User: The target is competence protein ComK from an unclassified Sporosarcina, possibly just one domain of it.

Target sequence: MRLLNEFIVKYGTIMFYPENDEYGNLHTRVFDNHSVYHVDVCPSELLDTNLKYYGSSLKGARDGASMILGGKSMTPIVVNAIHGIYWFPSKSPSSRDCIWFALHQIKHYEKIDQGKTLVTFYNDSTFKLDVSYYSFDKRVKEAYKLKCKIEERNNEIPVRIAETKEKFHFNKNDHNLNYGVVKVKPPPV

Starting minibinder: HIEERKMTVSMFVKGFLATVDLTSTRRGDRVNVDAEVTPPRGALTEDEALRAARRAIEIMEAS

Predicted complex (target, then binder):
Amino acid sequence: MRLLNEFIVKYGTIMFYPENDEYGNLHTRVFDNHSVYHVDVCPSELLDTNLKYYGSSLKGARDGASMILGGKSMTPIVVNAIHGIYWFPSKSPSSRDCIWFALHQIKHYEKIDQGKTLVTFYNDSTFKLDVSYYSFDKRVKEAYKLKCKIEERNNEIPVRIAETKEKFHFNKNDHNLNYGVVKVKPPPV
Amino acid sequence: HIEERKMTVSMFVKGFLATVDLTSTRRGDRVNVDAEVTPPRGALTEDEALRAARRAIEIMEAS
Repeated sequence: MRLLNEFIVKYGTIMFYPENDEYGNLHTRVFDNHSVYHVDVCPSELLDTNLKYYGSSLKGARDGASMILGGKSMTPIVVNAIHGIYWFPSKSPSSRDCIWFALHQIKHYEKIDQGKTLVTFYNDSTFKLDVSYYSFDKRVKEAYKLKCKIEERNNEIPVRIAETKEKFHFNKNDHNLNYGVVKVKPPPV
Repeated sequence: HIEERKMTVSMFVKGFLATVDLTSTRRGDRVNVDAEVTPPRGALTEDEALRAARRAIEIMEAS
């Protein structure tokens, strides 16, 4: 793994992982679709440099996202709305173990033992995140909300939040490979 | 005897974020799974919700 002094986020960039050098200085391990890089600045500084490269800043992106979402901490950010690139933190950005994720790279995530979350990316790699499912899901939902609001503004088509749940009952026995399914309809309100 | 397993999975289906809550119950050689699919924003079609539920079951069974 080569040490770099800069890295430019691409669509294929998955996450910024914080790690210390031998002196305790915070650097960034960058996970891309096919490669891993080491950059000699911390994740927040690296993200800020990337935003400045395109004429923005981390402070500006956080302020804008906070205004859109009504939140004040751990906000996601717009990196490149035209290419659908939104990044979000796993916890407070001031934490030394905060990981930044690209929203579009996440395929699914689920609760696993000991209050951790298993994250699966579209390149089929996985990452065991030391953050509870509830906490991580909250971060993902805020990033998703930001994406939806930006897309709504860009497309000028109003989007309504649907809170309807869908229920299904699946069944099989050990002699069948496939589940039978029945949709369960809740009674009218 | 009856064995119960619960799992919660969040995933993207055609760009829509969905959360699937599973309760799997085994009685002998029969398996029943109740799946509840919640879209946090936007509405999934019934087919998209069914796809999410099936995928969550696959994830549960692989783990």

Reply: All structures and binding outcomes here are computed predictions, not measurements.

User: Does the binder mutation F12→Y enhance binding?

Reply: No, predicted binding falls sharply. F12 sits in the binder's first strand, nestled against the target's L103, V140 and Y144, with a backbone hydrogen bond to K107. The mutant cannot be placed reliably, so its contacts are unknown. The added hydroxyl may fit poorly in such greasy surroundings.

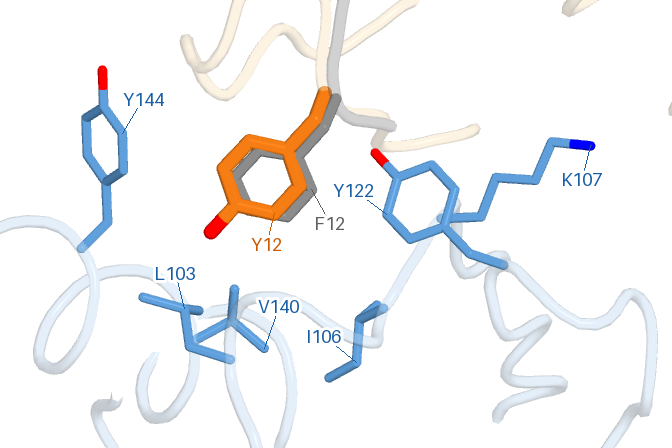
F12→Y near target L103, V140 and Y144, with the old side chain gray, the new one orange and target residues blue. Here and below, any dashes link polar atoms that lie close in one sampled model; some don't hold up in repeat predictions, and the text doesn't count them.

User: What is the expected outcome of R30→T?

Reply: Probably improved binding, so this becomes the working design. In the third strand, R30 only grazes target K172 and N173, and threonine similarly skims N173 and D174. Elsewhere, binder F12 gains target I106 and binder N32 bonds to N171, while binder R41 loses its salt bridge to E152. Threonine favors strands and may steady this one, though its own contacts explain little.

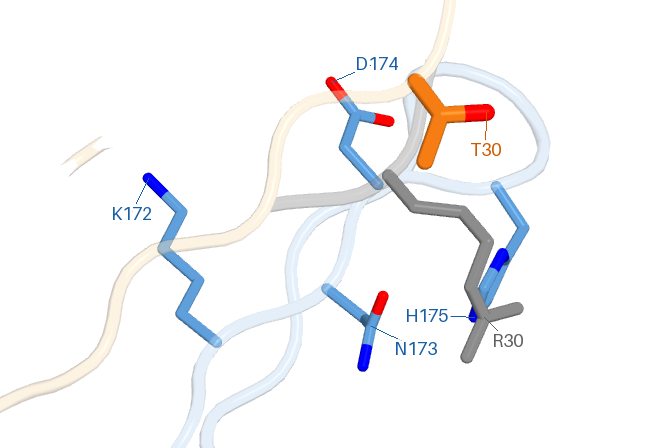
R30→T beside target K172, N173 and D174.

User: Up, down or flat after D34→A?

Reply: Down, in the prediction. D34, also in the third strand, hydrogen-bonds to target N171. Alanine's methyl cannot, and scarcely reaches F170 and N171. Losing that polar link plausibly accounts for the decline, so D34 stays.

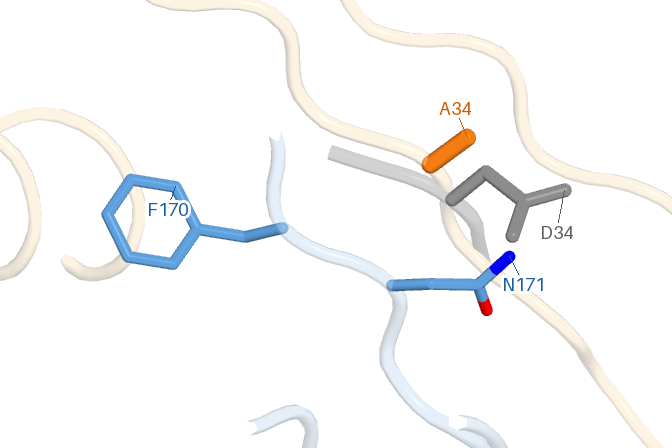
D34→A beside target F170 and N171.

User: Suppose F12→M and R41→D are introduced together. What happens?

Reply: Binding would probably weaken. Methionine keeps target Y144 but loses L103, I106, V140 and the backbone bond to K107, suggesting that a flexible chain cannot replace the ring. Loop residue R41 hydrogen-bonds to target T164 and lies against E166, whereas aspartate just brushes K145 and E163. Either mutation could be responsible, and neither is kept.

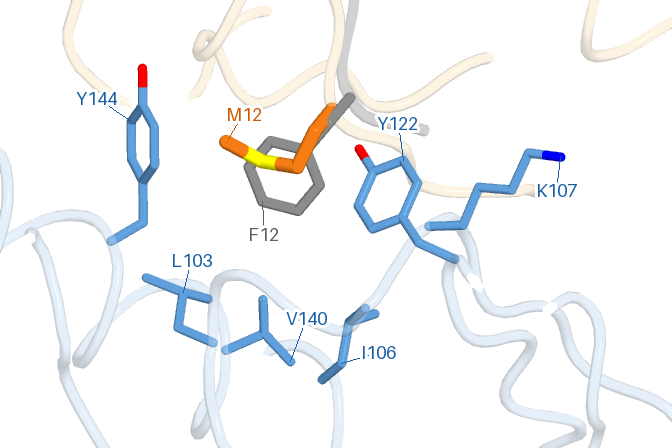
F12→M among target L103, I106, V140 and Y144.

User: Is binding enhanced by T38→Y with A49→W?

Reply: No, it is predicted to be greatly diminished. Strand position 38 touches target K165 with either side chain. In the binder's helix, A49 rests on target F168 and F170, while tryptophan meets E166 and F168, and nearby binder E46 loses F168. The large rings may crowd the interface, but their effects cannot be separated.

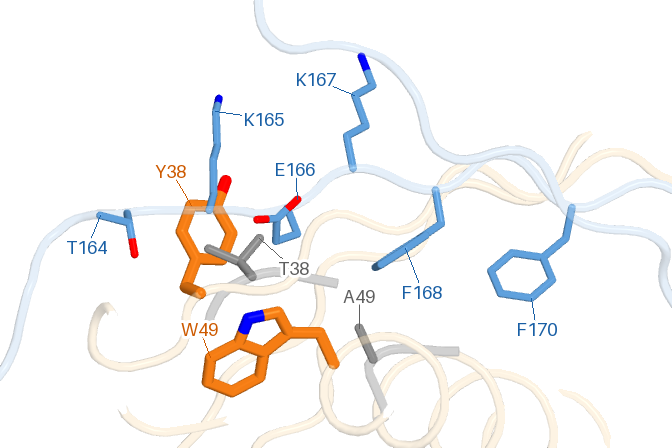
T38→Y and A49→W near target K165, E166, F168 and F170.

User: What should I expect from T19→R?

Reply: Probably diminished binding. T19, in the second strand, hardly reaches target Y133. Arginine makes fuller contact with it but brings positive charge close to the target's K141 and K165. Repulsion may outweigh the added contact, and threonine stays.

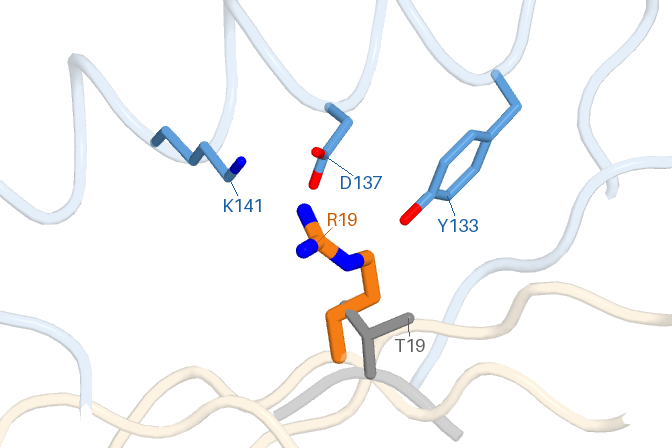
T19→R near target Y133, D137 and K141.

User: Does binding go up, go down or stay flat with L17→I?

Reply: It is predicted to go down. L17 reaches from the second strand to target Y109, V140, K141 and Y144. Isoleucine retains only K141 and Y144, and binder F12 loses target L103. Branching closer to the backbone seems to suit this hydrophobic patch less well, so leucine remains.

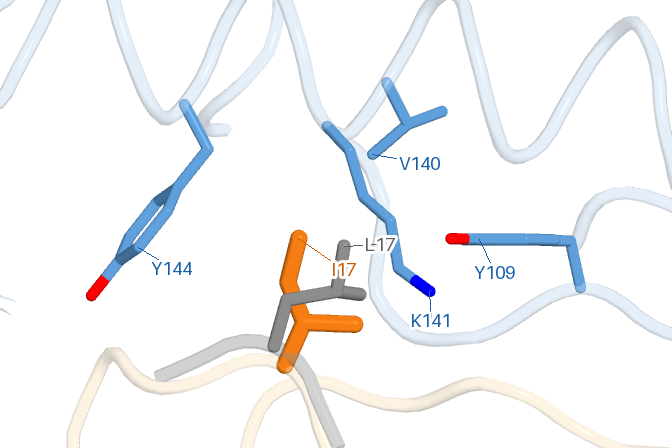
L17→I among target Y109, V140, K141 and Y144.

User: Suppose the binder carries E36→P and R55→A. How does it fare?

Reply: It would probably weaken a great deal. E36, in the third strand, forms a salt bridge with target K167 and a hydrogen bond with H169. Proline loses both, merely touching K167, and tends to distort strands. Helix residue R55 only skims target K107, and alanine has no consistent partner. Proline is the likelier cause, though it is not tested alone.

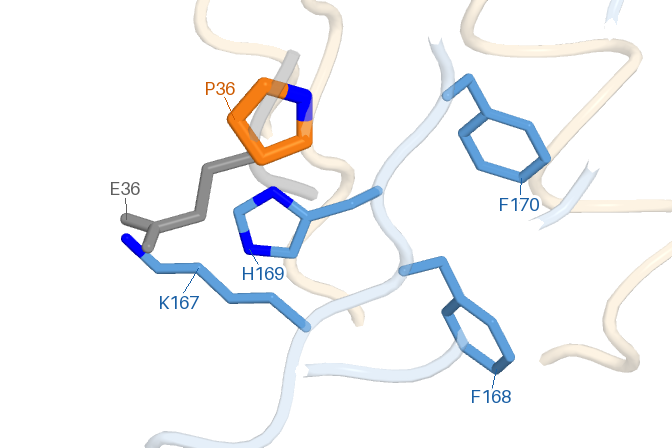
E36→P near target K167 and H169.

User: Does P39→E enhance binding?

Reply: Yes, the prediction improves, and the mutation joins R30→T in the working design. P39, at the end of the third strand, contacts target E166 and F168, with a backbone bond to E166. Glutamate trades these for a backbone bond to T164, and binder R41 regains target C148. With no salt bridge appearing, the benefit may come from freeing the backbone of proline's constraints.

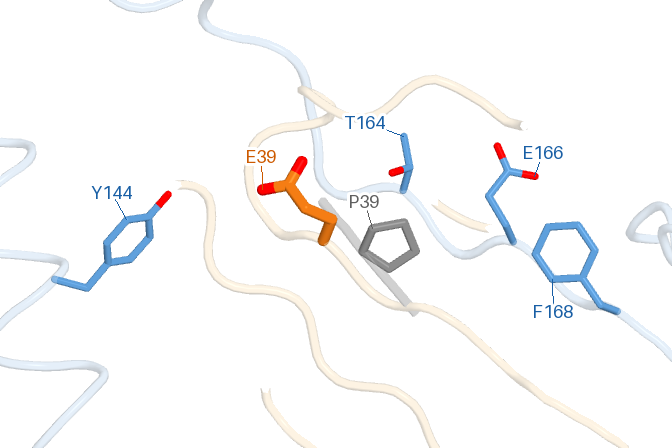
P39→E near target T164, E166 and F168.

User: What is the expected outcome of D34→N with G42→N?

Reply: Probably much weaker binding. Position 34 hydrogen-bonds to target H169 either way. Loop residue G42 lightly touches target I161, A162 and T164, while asparagine settles against T164. These contacts do not explain the drop. Aspartate's charge or glycine's flexibility may matter, and both are retained.

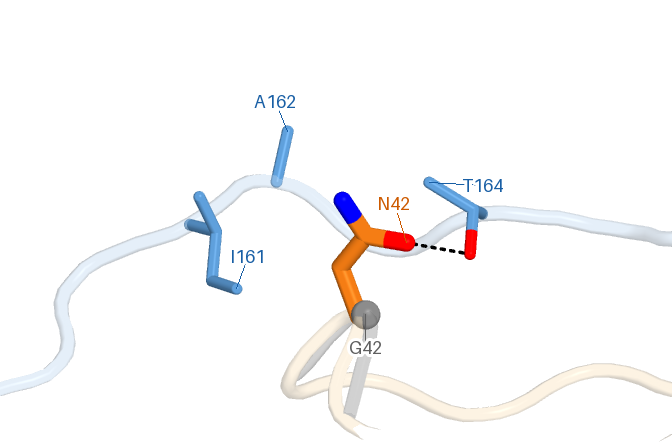
G42→N beside target I161, A162 and T164.

User: Up, down or flat for A49→S?

Reply: Flat, as modelled. Both side chains lie against target E166 and F168. Serine is nearly as small as alanine and apparently fits without adding anything useful, so the working design keeps alanine.

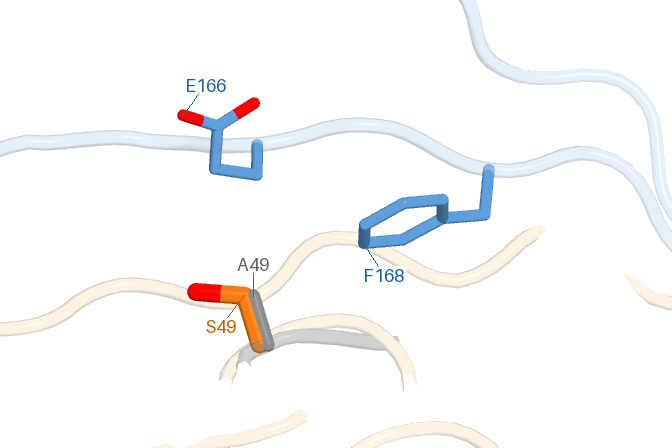
A49→S beside target E166 and F168.

User: Suppose V33→I and P40→F go in together. What then?

Reply: Binding would likely improve, and both enter the working design. Isoleucine preserves valine's backbone bond to target F170 and its contact with Y179. In the loop, P40 has a backbone bond to target E163. Phenylalanine bonds to A162 instead and lies against K141 and E163, whose carbon chains can cushion a ring. The visible change is greater at position 40, but neither mutation is isolated.

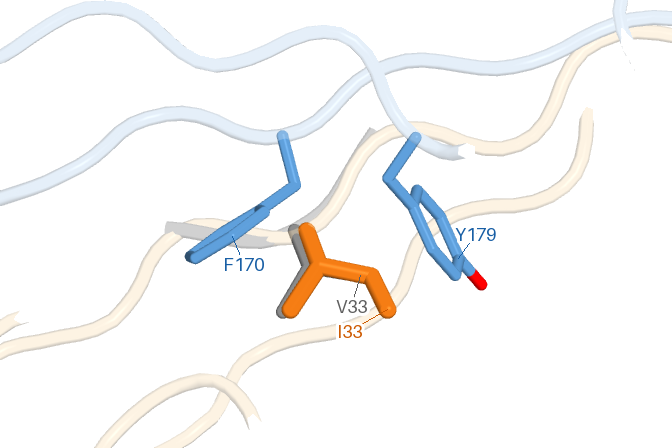
V33→I beside target F170 and Y179.

User: Is binding enhanced by N32→Q?

Reply: No, it is predicted to be essentially unaltered. N32, in the third strand, hydrogen-bonds to target H169 and N171, while the longer glutamine only brushes F170 and N171. Those bonds seem dispensable, or are offset by binder L17 gaining target V140. N32 stays.

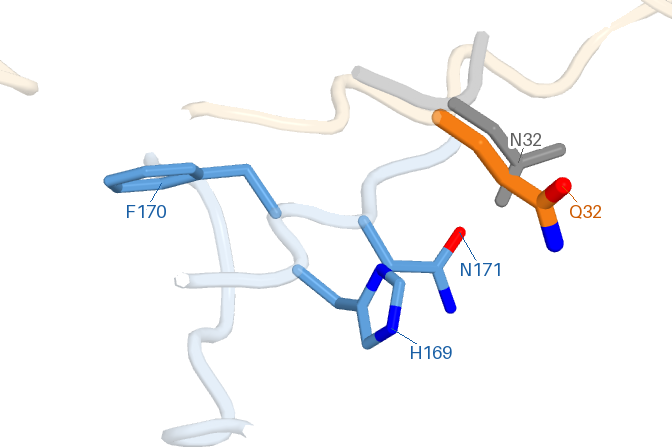
N32→Q near target H169, F170 and N171.

User: What do you expect from E46→D?

Reply: Probably unchanged binding. Either acid at this helix position forms a salt bridge with target K183 and sits near the like-charged E166. The shorter aspartate loses F168, suggesting that the charge pair matters more than reach. Glutamate is kept.

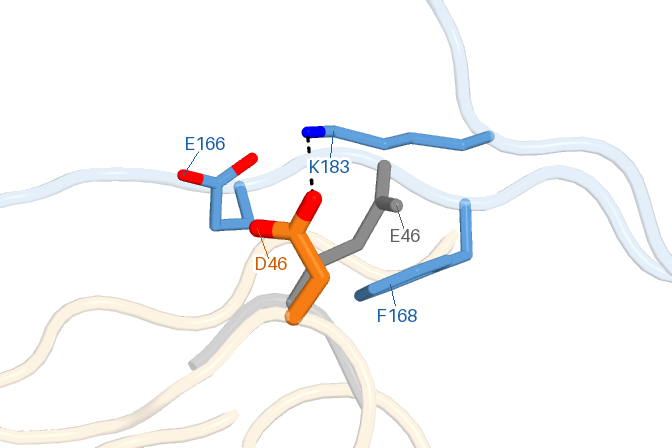
E46→D near target E166, F168 and K183.

User: Up, down or flat after I59→L?

Reply: Far down, in the prediction. I59 extends from the helix to target H108 and E110, but leucine touches only H108. Binder F12 also loses target I106 and its backbone bond to K107. Isoleucine's shape may help seat the first strand, and it stays.

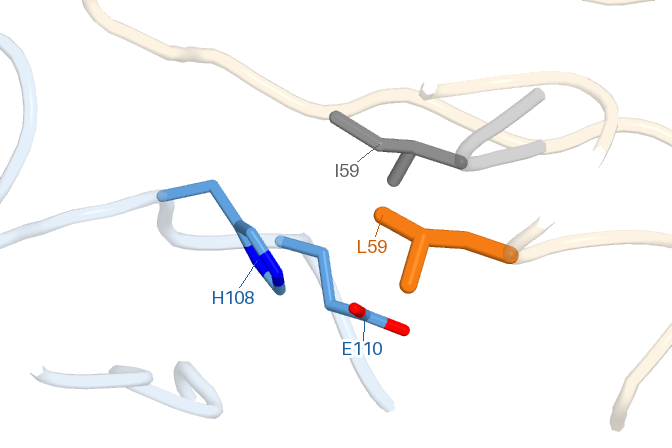
I59→L beside target H108 and E110.

User: Which design is best overall?

Reply: The one carrying R30→T, V33→I, P39→E and P40→F. It is predicted to bind far better than the starting design, with a confidently modelled interface.

Final sequence: HIEERKMTVSMFVKGFLATVDLTSTRRGDTVNIDAEVTEFRGALTEDEALRAARRAIEIMEAS

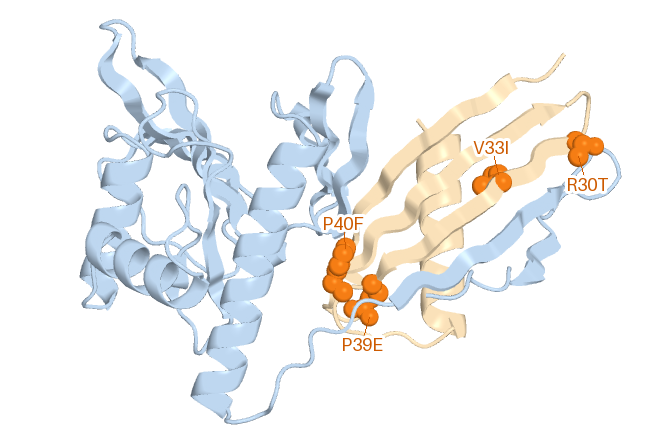
The final complex, with the target pale blue, the binder pale orange and side chains that differ from the start as orange spheres.

User: What does this target want from a binder?

Reply: The predictions favor backbone pairing along two target strands: binder positions 8–12 with target K107–K111, and binder 31–39 with target T164–K172. Threonine at binder position 30 and glutamate in place of proline at 39 are preferred, as is the I33 and F40 combination.

They also favor precise hydrophobic shapes: binder F12 against target L103, I106, V140 and Y144, binder L17 near Y144, and binder I59 against H108 and E110. Binder L50, A53 and I57, though never varied, cover the target's aromatic patch of F168, F170 and Y179. Acids suit binder positions 34, 36 and 46, facing target H169, K165/K167 and K183 respectively. Position 49 accepts alanine or serine, and 32 accepts either amide.

The predictions argue against tyrosine at binder position 12, swapping leucine and isoleucine at 17 or 59, alanine at 34, and arginine at 19 near the target's lysines. Proline at 36, bulky rings at 38 and 49, and replacing R41 or G42 also look risky, though that evidence comes only from double mutants.